Target, autophagy-related protein 8C-like: MAKSSFKLEHPLERRQAEAARIREKYPDRIPVIVEKAERSDIPDIDKKKYLVPADLTVGQFVYVVRKRIKLSAEKAIFIFVKNILPPTAAMMSAIYEEHKDEDGFLYMTYSGENTFGSF

Starting binder, a nanobody: QVQLVESGGGLVQAGGSLRLSCAASGSTSDINAYGWYRQAPGKQRELVAAIIFETITEYADSVKGRFTISRGNAKNTVYLQMNSLSVEDTAVYYCAAKHDAVYTWWDPAEDVDYWGQGTQVTVSS

Co-folded model of the target and the binder:
């Protein structure tokens, strides 16, 4: 079971209620849960919950994650959605529409390795 | 350390316009988002407008089409052009700056790294 720690800490009904409320209050924002892939040596992120501007690209969001984990410029980072490496030019709103969870959050996993299926 | 100084507030008649300015100084190279917030008496401080990575803008529904946020050139200045003002726009307006281009909590005001002192906007009928 490669479960999100956010999902383990919060029951579905609560996650659904919170995502619905935040989407109603901030309809131009994307609620994202960011977690480290369990098998990666890349540094941990300090916070998991983000409201992301809808027009932000995946590449811009990767930049934000790099800064928050203080990853050195020569190190690679990959951010996945459901084992898919989304294009860096894609808008976060488009990724949300296609891949949002049943609870209303978008779950993303970062890793120092370009490996699919690692959980 | 970043310091934010607002100017341009004042008294204006309903239907009128004001332009607020925010001058940022100090270690501004790591600031990726600027914004304007406002707080009316007895209300919570609310986001009015934000400009992120110099190109992405966000607006509160109550000000869309009337207010425009923009950046100055190398002076690290942020502007809020406020048109068609009404008495409901009366508030203290605060300049805000963030290192991150995203928000880490449900109340975006809590994610602000630096606040200005605020400038009063009063709209008379």
């Amino acid at each position: 079971m490669a479960k999100s720690s956010f999902k383990l800490e919060h029951p579905l009904e609560r996650r659904q209620a919170e995502a619905a409320r935040i989407r109603e209050k901030y309809p131009d924002r994307i609620p994202v849960i960011v977690e480290k892939a369990e098998r990666s040596d890349i540094p941990d992120i300090d916070k998991k919950k983000y409201l992301v501007p809808a027009d932000l690209t995946v590449g811009q969001f990767v930049y934000v994650v790099r800064k928050r984990i203080k990853l050195s410029a020569e190190k690679a980072i990959f951010i996945f959605v459901k084992n898919i490496l989304p294009p860096t030019a894609a808008m976060m709103s488009a990724i949300y529409e296609e891949h949002k969870d049943e609870d209303g959050f978008l779950y993303m996993t970062y890793s120092g390795e370009n490996t699919f299926g690692s959980f | 350390q970043v310091q934010l100084v607002e100017s341009g507030g004042g008294l204006v008649q309903a239907g009128g316009s004001l332009r607020l300015s925010c001058a940022a100084s100090g270690s501004t190279s790591d600031i990726n988002a600027y914004g304007w917030y406002r707080q009316a008496p007895g209300k919570q401080r609310e986001l009015v407008a934000a400009i992120i990575f110099e190109t992405i803008t966000e607006y509160a529904d109550s000000v869309k089409g009337r207010f425009t946020i923009s950046r100055g050139n190398a002076k690290n200045t942020v502007y809020l052009q406020m048109n068609s003002l009404s008495v409901e726009d009366t508030a203290v307006y605060y300049c805000a700056a963030k290192h991150d281009a995203v928000y880490t909590w449900w109340d975006p005001a809590e994610d602000v790294d630096y606040w200005g002192q605020g400038t009063q906007v009063t709209v008379s009928s």

Numbering runs sequentially along each chain, not by an antibody scheme. On the target, the binder's CDR3 loop meets the strand from Lys49 to Val52 and nearby Ile22 and Phe105, while CDR2 covers Pro53, Leu56, Gln60 and Tyr63. Target Arg29, Lys67 and Arg68 add positive charge to the site.

All structures and binding outcomes here are computed, not measured. Each step makes one or more swaps in the incumbent, the best design so far.

## Step 1

Does Asn32Asp leave the target bound more firmly in the model than the starting design does?

Result: Yes, more firmly, and it becomes the incumbent. In CDR1, Asn32 only grazes target Tyr63 and Lys67, whereas aspartate forms a salt bridge with that lysine. Binder Asp30 and His99 also gain bonds to Lys67, suggesting that the added charge helps seat both loops.

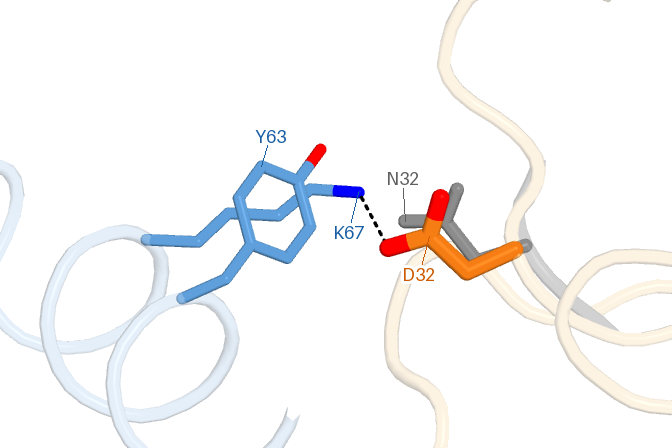
Asn32Asp beside target Tyr63 and Lys67, with the old side chain gray, the new one orange and target residues blue. The close-ups each come from a single predicted structure, whose polar contacts are dashed; the discussion ignores those that don't recur across predictions.

## Step 2

True or false: Ile56Trp/Trp105Leu is predicted to bind less tightly than the incumbent.

Result: True, far less tightly. In the incumbent, Ile56 rests on target Asp55 and Leu56, and Trp105 occupies a pocket lined by target Ile22, Pro31, Lys49, Tyr50, Leu51 and Phe105. The variant cannot be placed reliably, so its contacts offer no explanation.

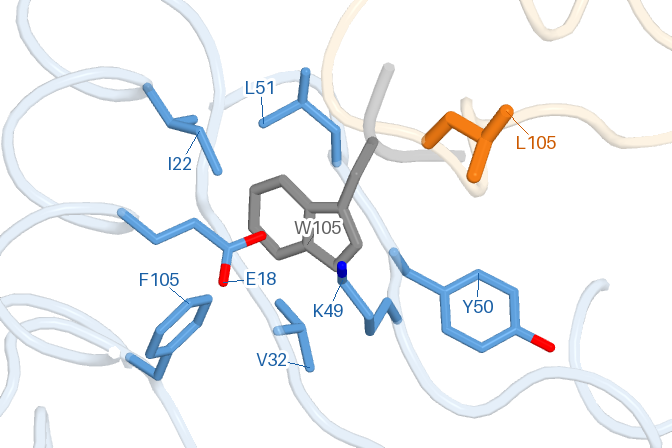
Trp105Leu with target Ile22, Lys49, Leu51 and Phe105.

## Step 3

Classify predicted binding after Tyr103Val/Trp105Leu as increased, decreased or unchanged.

Result: Decreased, sharply. Val103 keeps the backbone pairing with target Leu51 but loses tyrosine's hydrogen bond and packing with Arg29. Leu105 merely brushes target Lys47 and Lys49. Losing either aromatic side chain could account for the drop.

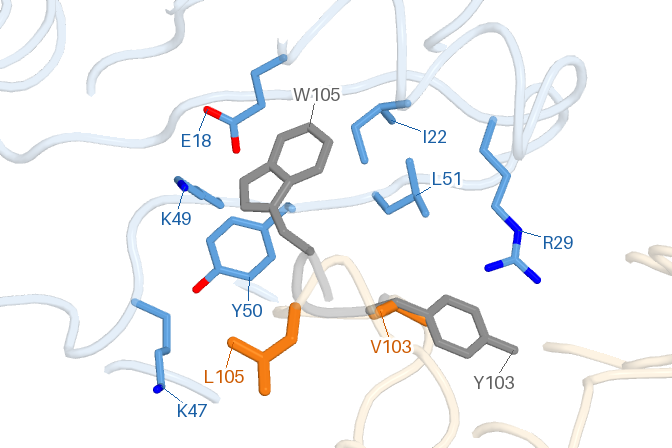
Tyr103Val/Trp105Leu with target Arg29, Lys47, Lys49 and Leu51.

## Step 4

Would Phe53Val be expected to hold the target more firmly than the incumbent does?

Result: No, much less firmly. Phe53 in CDR2 lies against target Leu56, Gln60 and Tyr63, while valine scarcely reaches the first two and is probably too short. Binder Asp30 also loses its salt bridge to target Lys67.

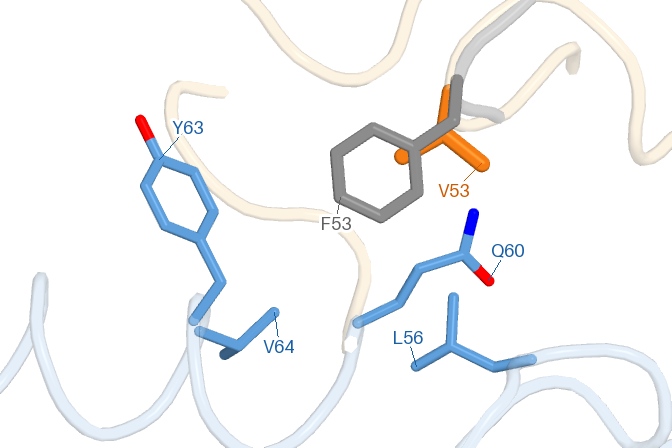
Phe53Val with target Leu56, Gln60 and Tyr63.

## Step 5

True or false: Ile56Asn/Thr104Tyr weakens modelled binding.

Result: True, severely. The swaps put a polar group where Ile56 meets target Asp55 and Leu56, and a bulky ring where Thr104 meets target Lys47. Either might be disruptive, but no dependable structure emerges to tell them apart.

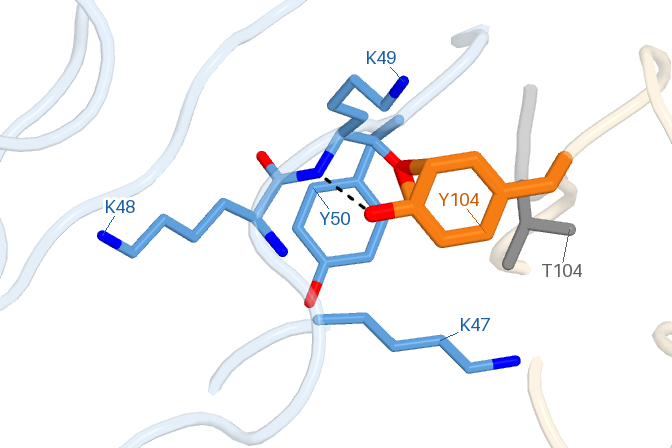
Thr104Tyr with target Lys47, Lys49 and Tyr50.

## Step 6

Is computed binding increased, decreased or unchanged by Ile52Ser/Tyr103Trp?

Result: Decreased. Serine gives up Ile52's packing against target Pro53. Trp103 retains the backbone pairing with target Leu51 and reaches Tyr26, but no longer hydrogen-bonds to Arg29. The larger ring apparently does not make up for these losses.

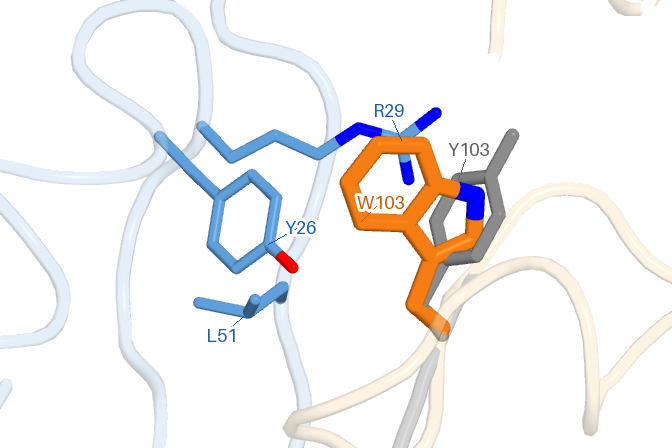
Tyr103Trp with target Tyr26, Arg29 and Leu51.

## Step 7

Does Asp30Glu/Phe53Trp give a firmer predicted hold than the incumbent?

Result: No, a far weaker one. Glu30 keeps the negative charge yet loses Asp30's salt bridge and backbone hydrogen bond to target Lys67. Trp53 retains phenylalanine's partners and adds target Val64. The lost bonds are a plausible cause, though tryptophan's bulk may also matter.

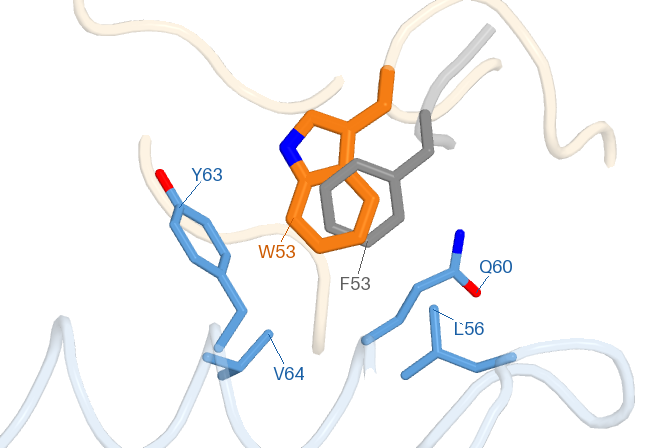
Phe53Trp with target Leu56, Gln60, Tyr63 and Val64.

## Step 8

True or false: Asp30Phe/Val102Thr/Pro108Leu binds less tightly in the model.

Result: True, by a wide margin. In the incumbent, Asp30 bonds to target Lys67, Pro108 leans on target Tyr26, and Val102 nestles among target Tyr50, Val52, Phe61 and Val64. A threonine hydroxyl may suit that greasy hollow poorly, but with simultaneous swaps and no trustworthy placement, the cause stays open.

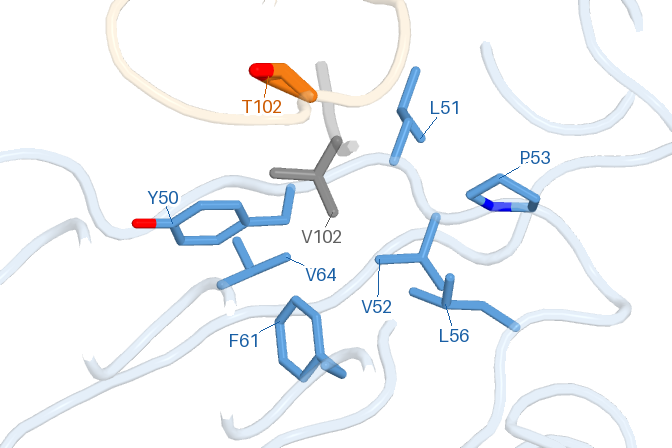
Val102Thr with target Tyr50, Val52, Phe61 and Val64.

## Step 9

Does Asp32Pro increase predicted binding, decrease it or leave it unchanged?

Result: It decreases it. Proline cannot form Asp32's salt bridge with target Lys67 and finds no lasting contact of its own. Binder Thr104 also leaves target Lys47. This supports the value of the acid, although proline may additionally strain the loop.

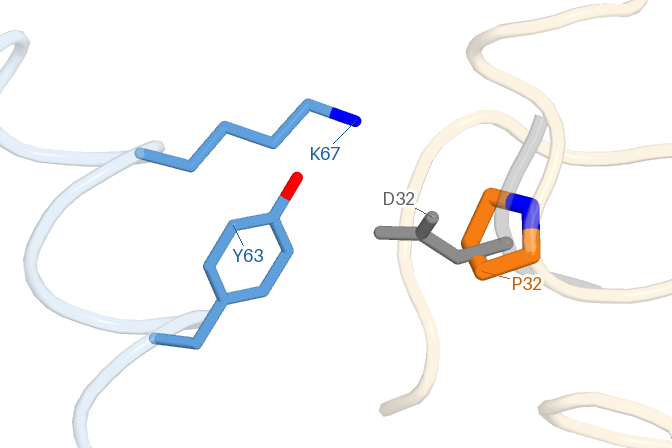
Asp32Pro with target Tyr63 and Lys67.

## Step 10

Is the target expected to be bound more firmly after Asp32Asn/Lys98Ser/Asp100Thr?

Result: No, far less firmly. Asn32 loses the salt bridge to target Lys67, and binder Asp30 and His99 release that lysine too. Thr100 loses the bridge to target Arg68, while position 98 has no stable contact either way. Leaving both basic residues without these partners probably explains the loss.

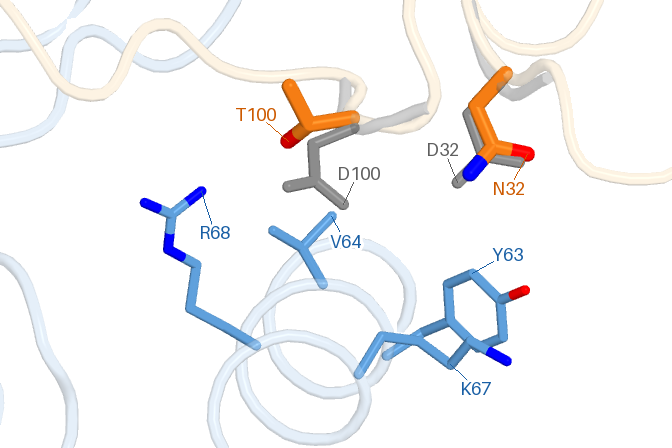
Asp32Asn/Asp100Thr with target Tyr63, Val64, Lys67 and Arg68.

## Step 11

True or false: Thr28Ile/Trp105Phe is computed to bind less tightly than the incumbent.

Result: False; predicted binding is tighter, and both swaps join Asn32Asp in the incumbent. Position 28 in CDR1 makes no consistent contact before or after. Binder Phe105 only skims target Lys47 in this structure, where tryptophan fills the pocket and hydrogen-bonds to the Lys49 backbone. The contacts do not explain the gain.

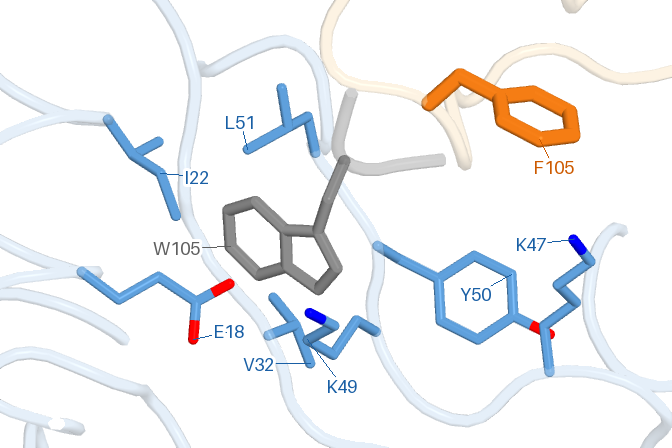
Trp105Phe with target Ile22, Lys47, Lys49 and Leu51.

## Step 12

Classify modelled binding after Ile56Leu/Asp100Gly/Tyr103Arg as increased, decreased or unchanged.

Result: Greatly decreased. The incumbent's Ile56 touches target Asp55 and Leu56, its Asp100 pairs with Arg68, and its Tyr103 engages Arg29 and Leu51. The variant has no reliable structure, but removing an acid and adding a base near target arginines is plausibly unfavorable.

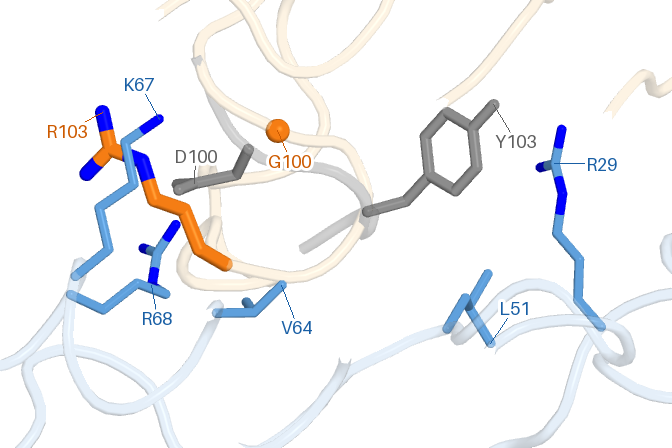
Asp100Gly/Tyr103Arg laid onto the earlier design's pose, with target Arg29, Leu51 and Arg68.

## Step 13

Does Phe53Leu/Trp106Gly/Glu110Asp hold the target more firmly in the model?

Result: Yes, and all three swaps enter the incumbent. Leu53 keeps target Gln60 and Tyr63 but loses Leu56. Gly106 gives up tryptophan's packing on target Glu18, Ile22 and Leu51 and its backbone bond to Tyr26. Position 110 has no lasting contact in either form.

Some packing is lost elsewhere, but binder Asp32 gains a hydrogen bond to target Tyr63, and binder Phe105, seated in the pocket here, adds target Glu18. Removing a bulky neighbor may give that ring room, though this step isolates no single swap.

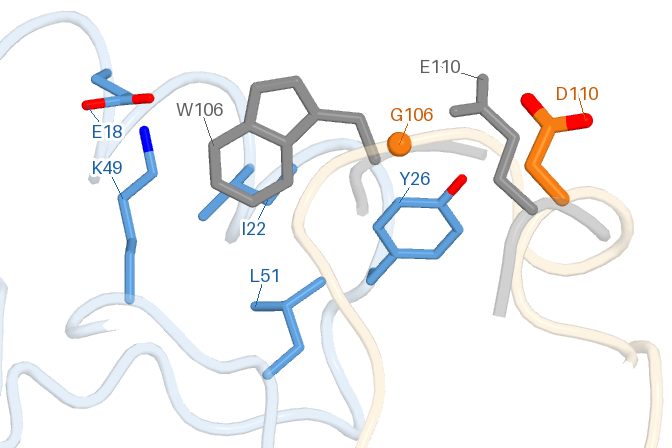
Trp106Gly/Glu110Asp with target Glu18, Ile22, Tyr26 and Leu51.

## Step 14

True or false: Phe105Tyr/Pro108Trp loosens predicted binding.

Result: True, greatly. Tyr105 stays at the pocket but loses target Glu18, Pro31 and Tyr50. Trp108 keeps proline's contact with target Tyr26, adding a hydrogen bond there and packing on Arg29. The hydroxyl may fit the pocket poorly, or the loop may need proline's rigidity.

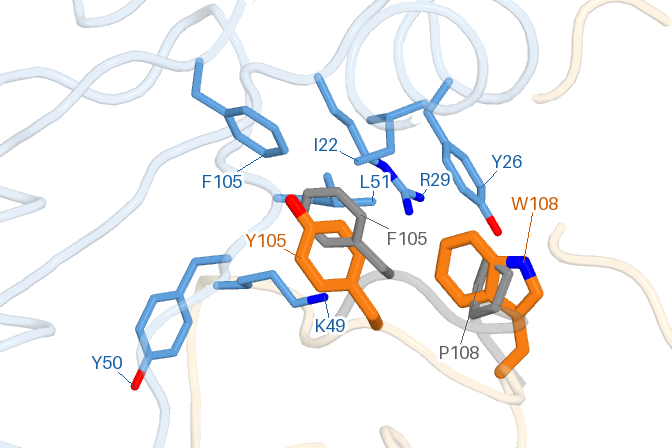
Phe105Tyr/Pro108Trp with target Ile22, Tyr26, Arg29 and Leu51.

## Step 15

Is expected binding increased, decreased or unchanged by Gly106Trp?

Result: Decreased. Glycine hardly meets target Tyr26, whereas the restored tryptophan packs widely in the pocket and hydrogen-bonds to Glu18. However, binder Phe105 loses target Glu18 and Ile22, and binder Leu53 loses target Tyr63. The neighboring rings seem to compete for one pocket.

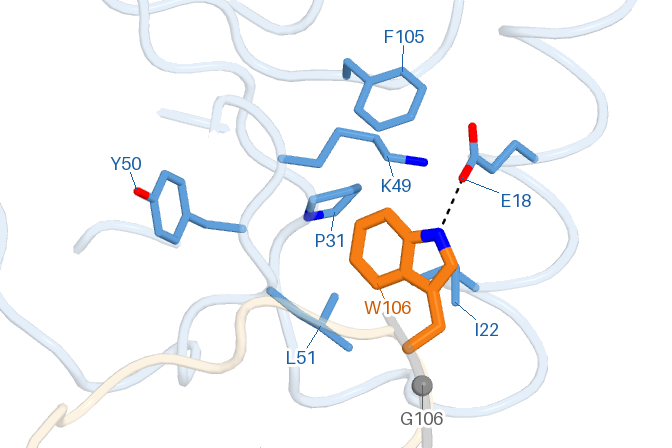
Gly106Trp with target Glu18, Ile22, Leu51 and Phe105.

## Step 16

Does Asp30Asn give firmer computed binding than the incumbent?

Result: No, about equally firm, so the incumbent stays. Asn30 keeps the backbone hydrogen bond to target Lys67 and replaces the salt bridge with another hydrogen bond. A neutral polar group of similar size appears sufficient here.

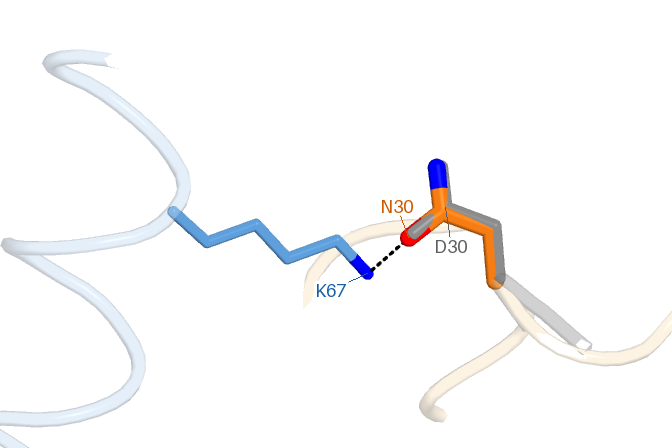
Asp30Asn with target Lys67.

## What the target wants

The best design carries Thr28Ile/Asn32Asp/Phe53Leu/Trp105Phe/Trp106Gly/Glu110Asp. It has a confidently modelled interface and is predicted to bind far better than the start.

Its sequence: QVQLVESGGGLVQAGGSLRLSCAASGSISDIDAYGWYRQAPGKQRELVAAIILETITEYADSVKGRFTISRGNAKNTVYLQMNSLSVEDTAVYYCAAKHDAVYTFGDPADDVDYWGQGTQVTVSS

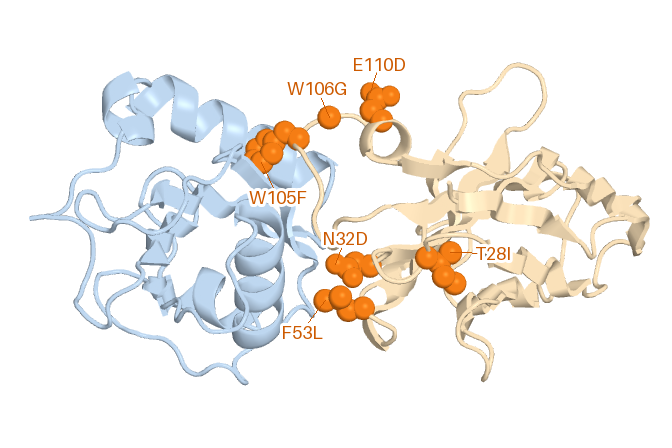
The final complex, target pale blue and binder pale orange, with side chains that differ from the start as orange spheres.

The predictions favor acids at binder positions 32 and 100, facing target Lys67 and Arg68, with aspartate or asparagine at 30. In CDR3 they favor Val102 in its nonpolar hollow, Tyr103 bonding to target Leu51 and Arg29, and Pro108 against target Tyr26. The pocket by target Ile22 is best served by phenylalanine at 105 with glycine beside it. In CDR2, leucine or phenylalanine at 53 and isoleucines at 52 and 56 supply nonpolar packing. Binder Glu58 and Lys64 add salt bridges to target Arg29 and Asp28, though no swap tests them.

Single swaps argue against proline at 32, valine at 53 and tryptophan at 106 beside the binder's Phe105. Less certainly, because the evidence comes from combined swaps, the predictions also disfavor removing the rings at 103 and 105, putting polar groups at nonpolar contacts, and stripping away the acids that face the target's basic patch.